A phenylalanine on a strand of this Treponema BrnT family toxin lies amid a binding site rich in aromatic rings and acidic side chains. Facing it is a helical minibinder of 93 residues. All structures and binding effects described here come from computation, and none has been measured.

Target: MNIKKHGFSFEQISDVFDDPYFYEIFDENHSDIGHYRFFGLGCINGVSVVATIYTENDRIHLISARLASPKEKTIYEKYCRKING

Starting binder: MSRREIAERVIRYIISEAEELRARMRGDRSDLYEILSMFRRILRILRRYFGIEEAFSVKLYFLDLAAALSEELRREAYRLINLYYDRVKRRRR

The two are predicted to dock like this:
Amino acid sequence: MNIKKHGFSFEQISDVFDDPYFYEIFDENHSDIGHYRFFGLGCINGVSVVATIYTENDRIHLISARLASPKEKTIYEKYCRKING
Amino acid sequence: MSRREIAERVIRYIISEAEELRARMRGDRSDLYEILSMFRRILRILRRYFGIEEAFSVKLYFLDLAAALSEELRREAYRLINLYYDRVKRRRR
Repeated sequence: MNIKKHGFSFEQISDVFDDPYFYEIFDENHSDIGHYRFFGLGCINGVSVVATIYTENDRIHLISARLASPKEKTIYEKYCRKING
Repeated sequence: MSRREIAERVIRYIISEAEELRARMRGDRSDLYEILSMFRRILRILRRYFGIEEAFSVKLYFLDLAAALSEELRREAYRLINLYYDRVKRRRR
């Protein structure tokens, strides 16, 4: 599911990296020594949880972004609760 | 709660996760990815809300944590941890 289909601009999507709760893991299936891909979960506009795939050399290169699935949203929200609890 | 206060709580939480990893890590590739992810998450916060002195202290912490990785993975972790730190430091010049 492409986040563009839901009316978000590329700039709005990039705001996900400004979320202090931004959660990141390596995309192990597409990562190798020297060539890393990441999966991120973060909030934009204070309400929308976005799932991103990206690389980063000097700058972040966004490969894809979509609204988080219900399961991914739950993971993100649980993470936020652990931090605040 | 201000964004800076949230950022501090997130850093403390990530450090607690890192200490849990220290207790259970075996030095394999999964550990490398966890270490790098934790460090990158903290650096993103430090770049936005704090100064380079905090980033240096965090770098030393993660270099110490990475010392338990197997030799090949440890070298890669050291390379990347220093690279990510240097990017943050360069931005402040």

At the outset, binder helix 1 lies against the target's P20, Y21, Y79 and I83. Helix 2 crosses the strand carrying E24 and that phenylalanine, F26, while helix 4 reaches the target loops around Y36 and D58.

What does V10->W do in binder helix 1?

Result: Computed binding goes down sharply. Tryptophan keeps valine's contacts with target Y21 and I83 and adds Y79, but the binder loses hydrogen bonds from R3 and R41. The large ring probably crowds its neighbours.

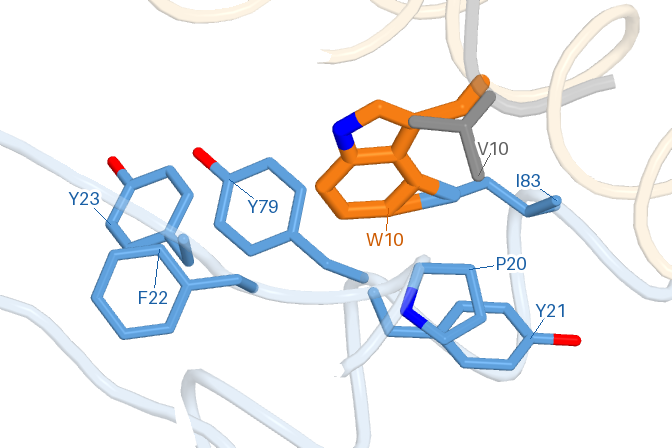
V10->W, with the old side chain gray, the new one orange, and target residues including Y21, Y79 and I83 blue. Each close-up shows one of several predicted models, with close polar atoms joined by dashes; a bond that most other predictions lack is treated as absent in the text.

How does S37->V fare in helix 2?

Result: Predicted affinity decreases. Valine rests against target E24, I25 and F26 but lacks the hydroxyl for serine's hydrogen bond to the E24 backbone. Binder R3 and R29 also lose contacts, so the cost may not be purely local.

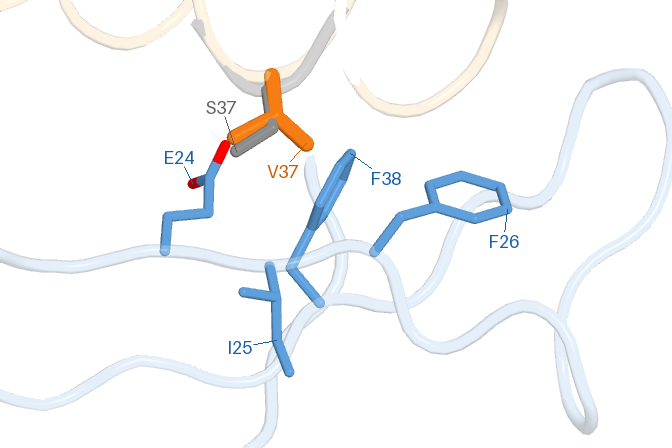
S37->V beside target E24, I25 and F26.

What about R41->I, one turn along?

Result: The substitution is predicted to be helpful, and this design becomes the running best. Arginine lies against target Y23 and E24 and hydrogen-bonds to Y79, whereas isoleucine only grazes F22, E24 and Y79. The contacts don't explain the gain, though an uncharged side chain may suit these aromatic surroundings.

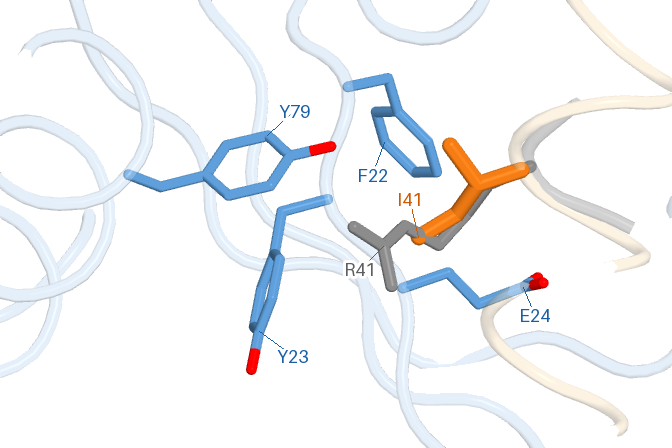
R41->I among target F22, Y23, E24 and Y79.

Does R48->K matter, further down helix 2?

Result: It is predicted to be harmless. Lysine makes less close contact with target D18 but keeps the positive charge and the salt bridge.

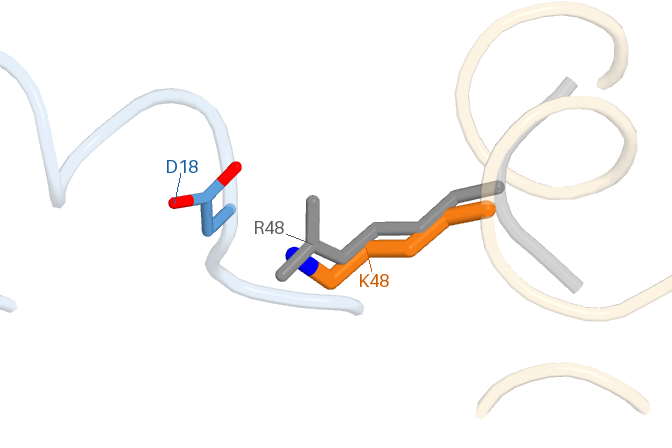
R48->K facing target D18.

And the same exchange in helix 4, R87->K?

Result: Computed binding holds steady. Lysine retains the hydrogen bond to the backbone of target N57 and drops the salt bridge to D58, which appears dispensable.

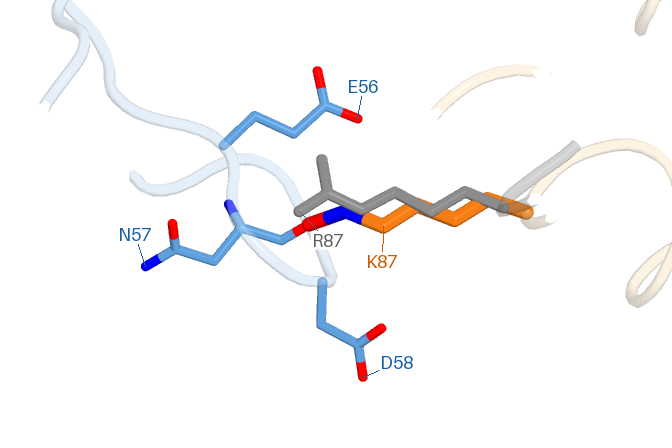
R87->K near target E56, N57 and D58.

What comes of combining R3->Y, V10->Y, I45->Y and R91->S?

Result: Predicted affinity decreases greatly. Binder Y10 and Y45 add hydrogen bonds to the target backbone at F22 and P20, but Y3 loses the one to D18, and S91 abandons target E56 and D58. Bulk at position 10 is again a suspect, although this design cannot isolate it.

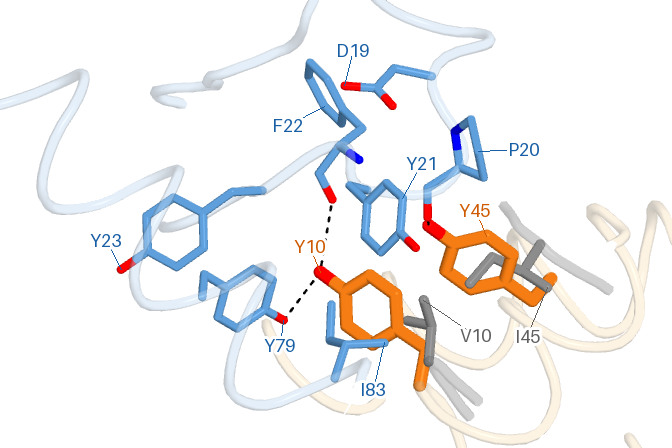
V10->Y and I45->Y around target P20, Y21 and F22.

How does helix 2 take S37->W, R40->F, I41->R and Y49->R?

Result: The set is predicted to be very harmful. Binder W37 still meets target F26 and R49 engages D18, but F40 cannot form arginine's salt bridges to target E24 and E56. That loss and the return of arginine at position 41 may both contribute.

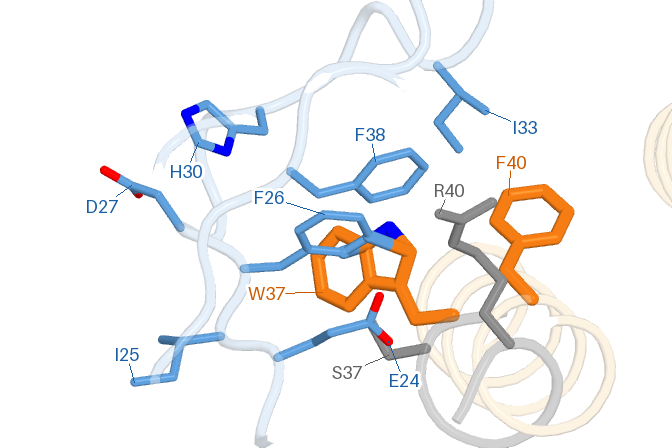
R40->F and S37->W by target E24, F26 and F38.

What happens with I6->V, Y33->R, I41->R and Y49->A?

Result: Computed binding goes down steeply. Binder V6 keeps its partners, R33 trades contact with target Y36 for a salt bridge to E28, and A49 loses a light touch on target D18 and P20. Removing the aromatic rings could be costly, as could restoring binder R41.

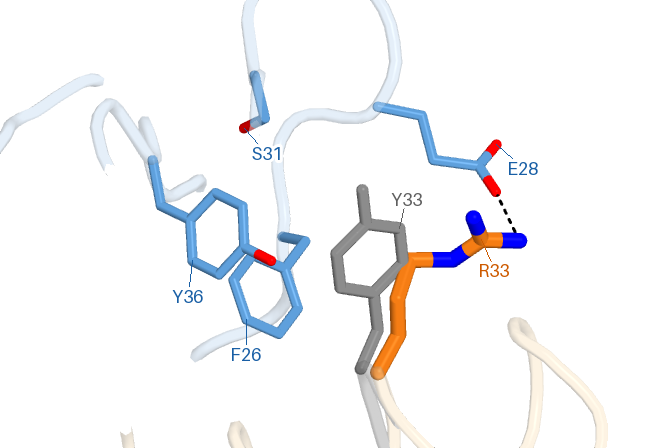
Y33->R with target F26, E28 and Y36.

Does R3->K change anything at the start of helix 1?

Result: Predicted affinity stays about the same. Lysine remains against target P20 without arginine's hydrogen bond to the D18 backbone, suggesting that bond adds little.

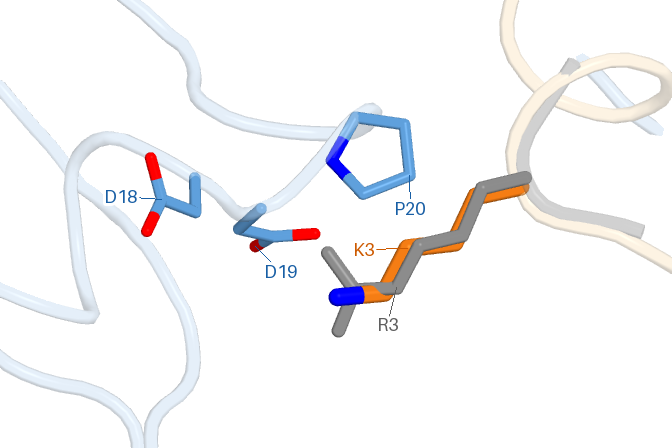
R3->K next to target D18, D19 and P20.

What does I41->M bring to helix 2?

Result: Computed binding is essentially unchanged. Methionine settles against target Y23 and E24, making fuller contact than isoleucine. Their similar showing fits the idea that nonpolar character matters more here than exact shape.

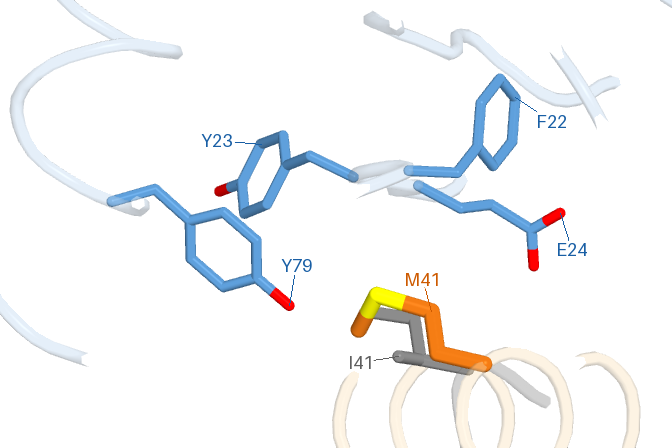
I41->M alongside target Y23, E24 and Y79.

How does R40->N work out next door?

Result: Predicted affinity decreases sharply. Arginine stretches across target F26 and F38 and pairs with both E24 and E56, while short, neutral asparagine merely brushes E24 and F38. Binder R44 picks up a salt bridge to target E56, apparently too little to replace the lost reach and charge.

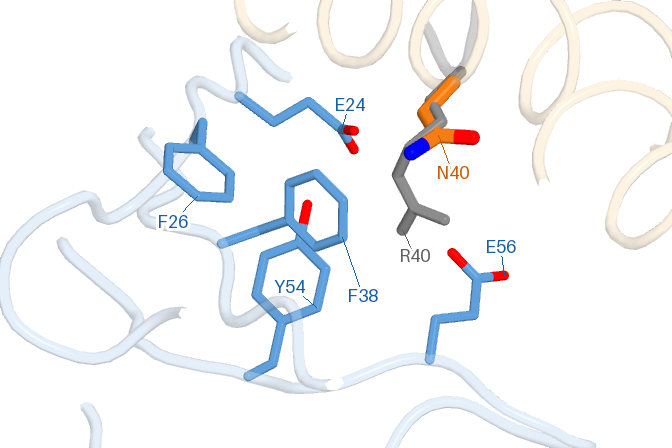
R40->N amid target E24, F26, F38 and E56.

What does R3->Y do by itself?

Result: It is predicted to be harmless. Like lysine, tyrosine keeps contact with target P20 and gives up the D18 hydrogen bond. On its own, then, it does not account for the drop in the earlier tyrosine-rich design.

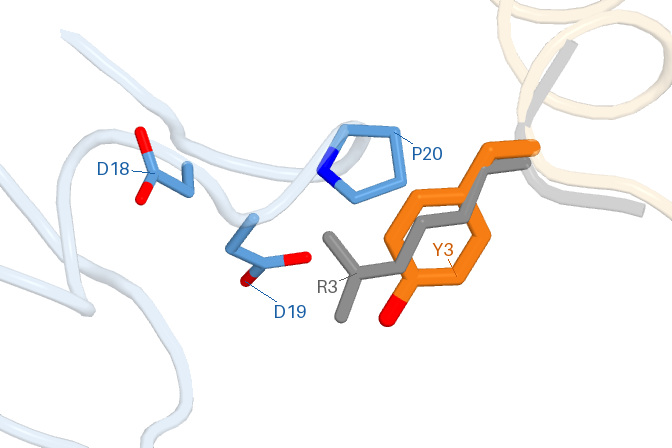
R3->Y beside target D18 and P20.

What follows from Y33->F, L36->M, R48->K and R91->A?

Result: Computed binding hardly moves. Binder F33 and M36 still cover target F26, and K48 still pairs with D18. Alanine at position 91 gives up links to target E56 and D58, at no evident net cost in this combination.

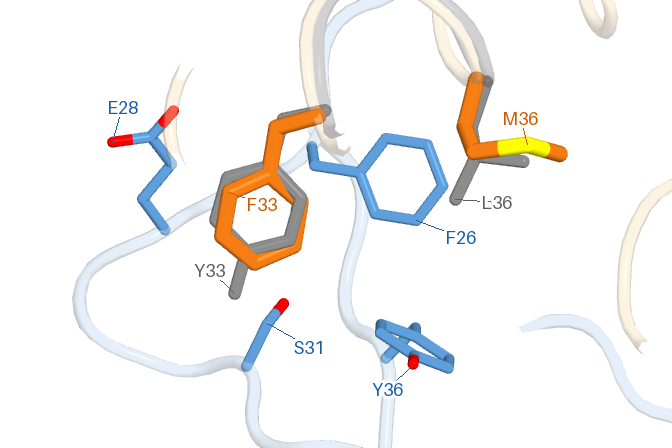
Y33->F and L36->M over target F26 and Y36.

And if Y33->F and L36->M come with I45->V and R48->V?

Result: Predicted affinity is again about level. Binder V45 skims target P20 as isoleucine does, and V48 loses the salt bridge to D18. That charge pair seems optional, as does the hydroxyl of binder Y33.

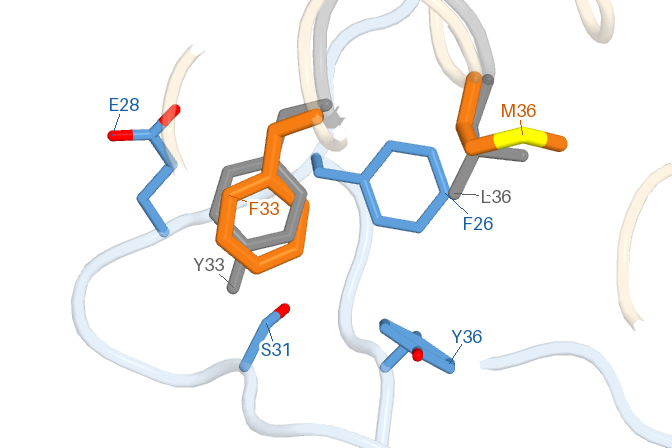
Y33->F and L36->M with target F26, E28, S31 and Y36.

What is the effect of R44->Y in helix 2?

Result: The substitution is predicted to be harmful. Tyrosine preserves contact with target F22 but replaces the salt bridge to E24 with a hydrogen bond. This acidic patch seems to prefer a positively charged partner.

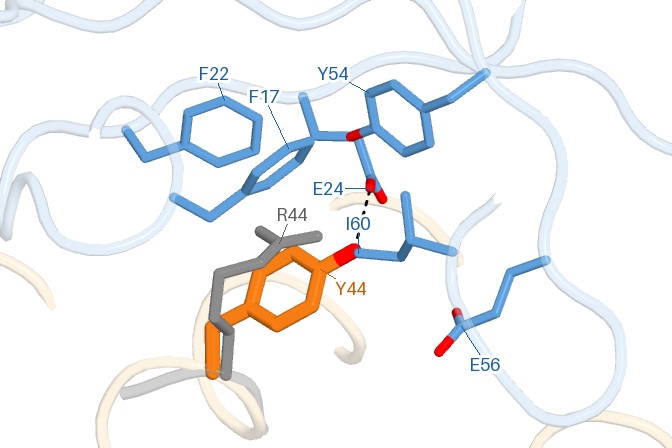
R44->Y near target F22, E24 and E56.

How do R3->K, V10->T, L32->F and I45->L perform together?

Result: Computed binding goes up, making this the running best. Binder T10, similar in size to valine, stays against target I83 and adds a hydrogen bond to the P20 backbone. Binder F32 swaps a faint contact with target I33 for a firmer one with Y36, and L45 sits more snugly on target P20. Since R3->K is neutral alone, the gain probably lies among the other substitutions, whose shares cannot be separated.

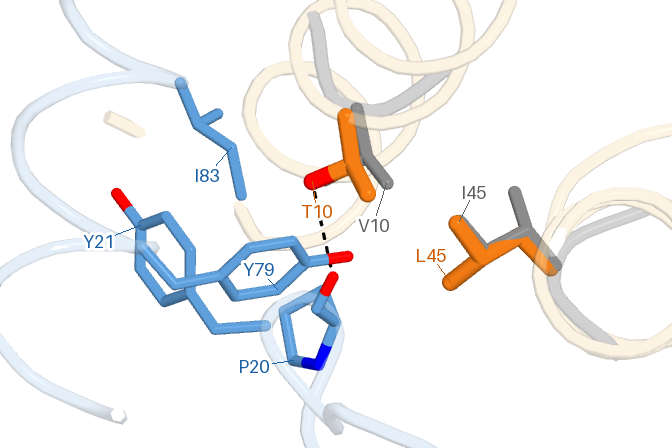
V10->T and I45->L around target P20, Y21 and I83.

On this new background, what does R48->M do?

Result: Predicted affinity changes little. Methionine touches target D18 without a salt bridge, further evidence that position 48 needs no charge.

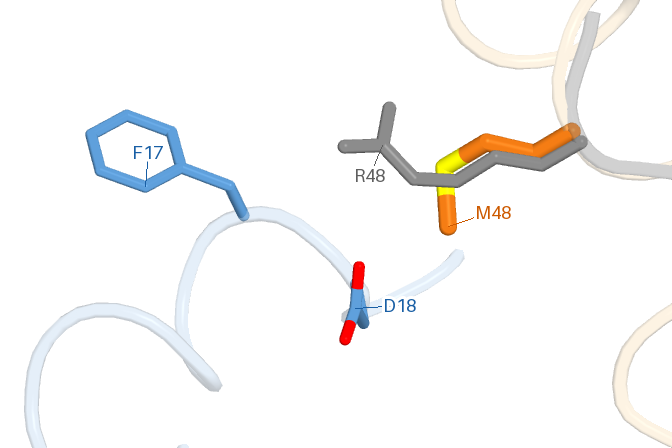
R48->M by target F17 and D18.

Does R79->H make a difference in helix 4?

Result: It is predicted to be harmless. Arginine only skirts target G34 and Y36, and histidine makes no lasting contact, so there is probably little to lose.

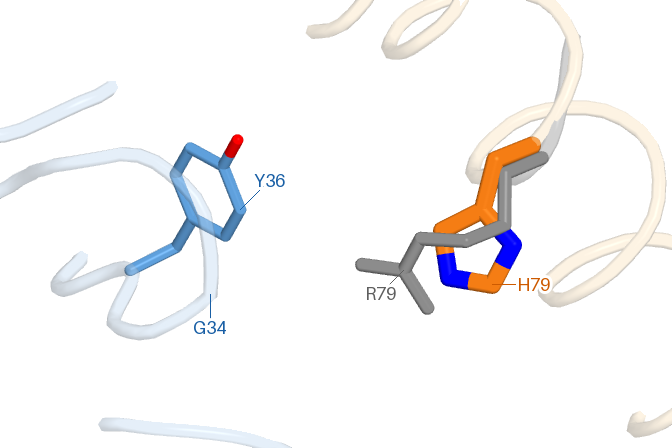
R79->H with target G34 and Y36.

Where do I6->Y, Y13->H, L73->H and R90->Q lead?

Result: Computed binding goes down. Binder Y6 retains target P20 and Y21, while H73 and Q90 make no steady contact. Binder H13 keeps target K82 and I83 but loses Y79, and binder F32 slips off target Y36. Weaker aromatic packing is a plausible cause, though no single substitution can be blamed.

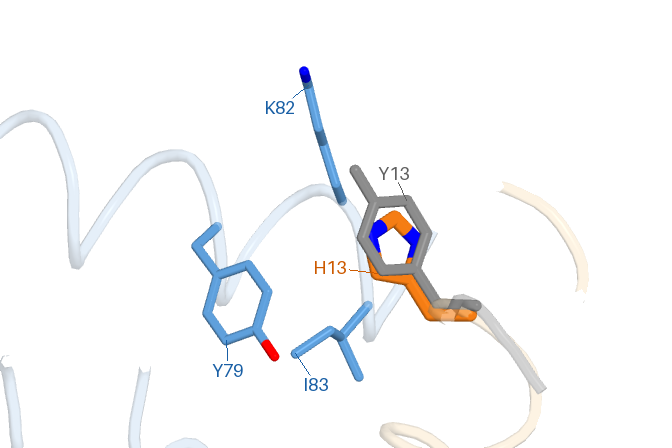
Y13->H against target Y79, K82 and I83.

The best design overall carries R41->I together with R3->K, V10->T, L32->F and I45->L. Its predicted affinity is far higher than that of the starting binder, and its interface is modelled with confidence.

Final binder: MSKREIAERTIRYIISEAEELRARMRGDRSDFYEILSMFRIILRLLRRYFGIEEAFSVKLYFLDLAAALSEELRREAYRLINLYYDRVKRRRR

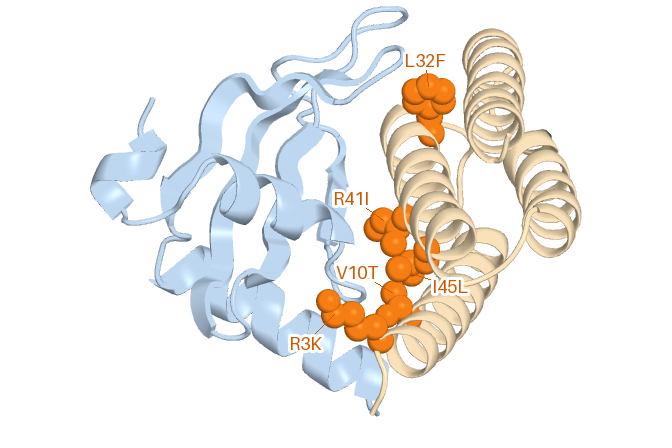
The final complex, with the target pale blue, the binder pale orange and side chains that differ from the start as orange spheres.

Against this target, the predictions favor long, positively charged side chains at binder positions 40 and 44, where arginines lie along aromatic rings and pair with target E24 and E56. Beside them, position 41 does better with nonpolar isoleucine or methionine, and position 37 with serine rather than valine. Around target F26 and Y36, tyrosine or phenylalanine serves at binder position 33, and leucine or methionine at 36.

The favored design also combines a compact threonine at 10, phenylalanine at 32 and leucine at 45, and keeps binder Y13 against the target helix, although these choices are supported only in combination. Positions 3, 48, 79 and 87 tolerate the alternatives tried. The predictions argue most clearly against large rings at 10, arginine at 41 and removing the charge at 40 or 44.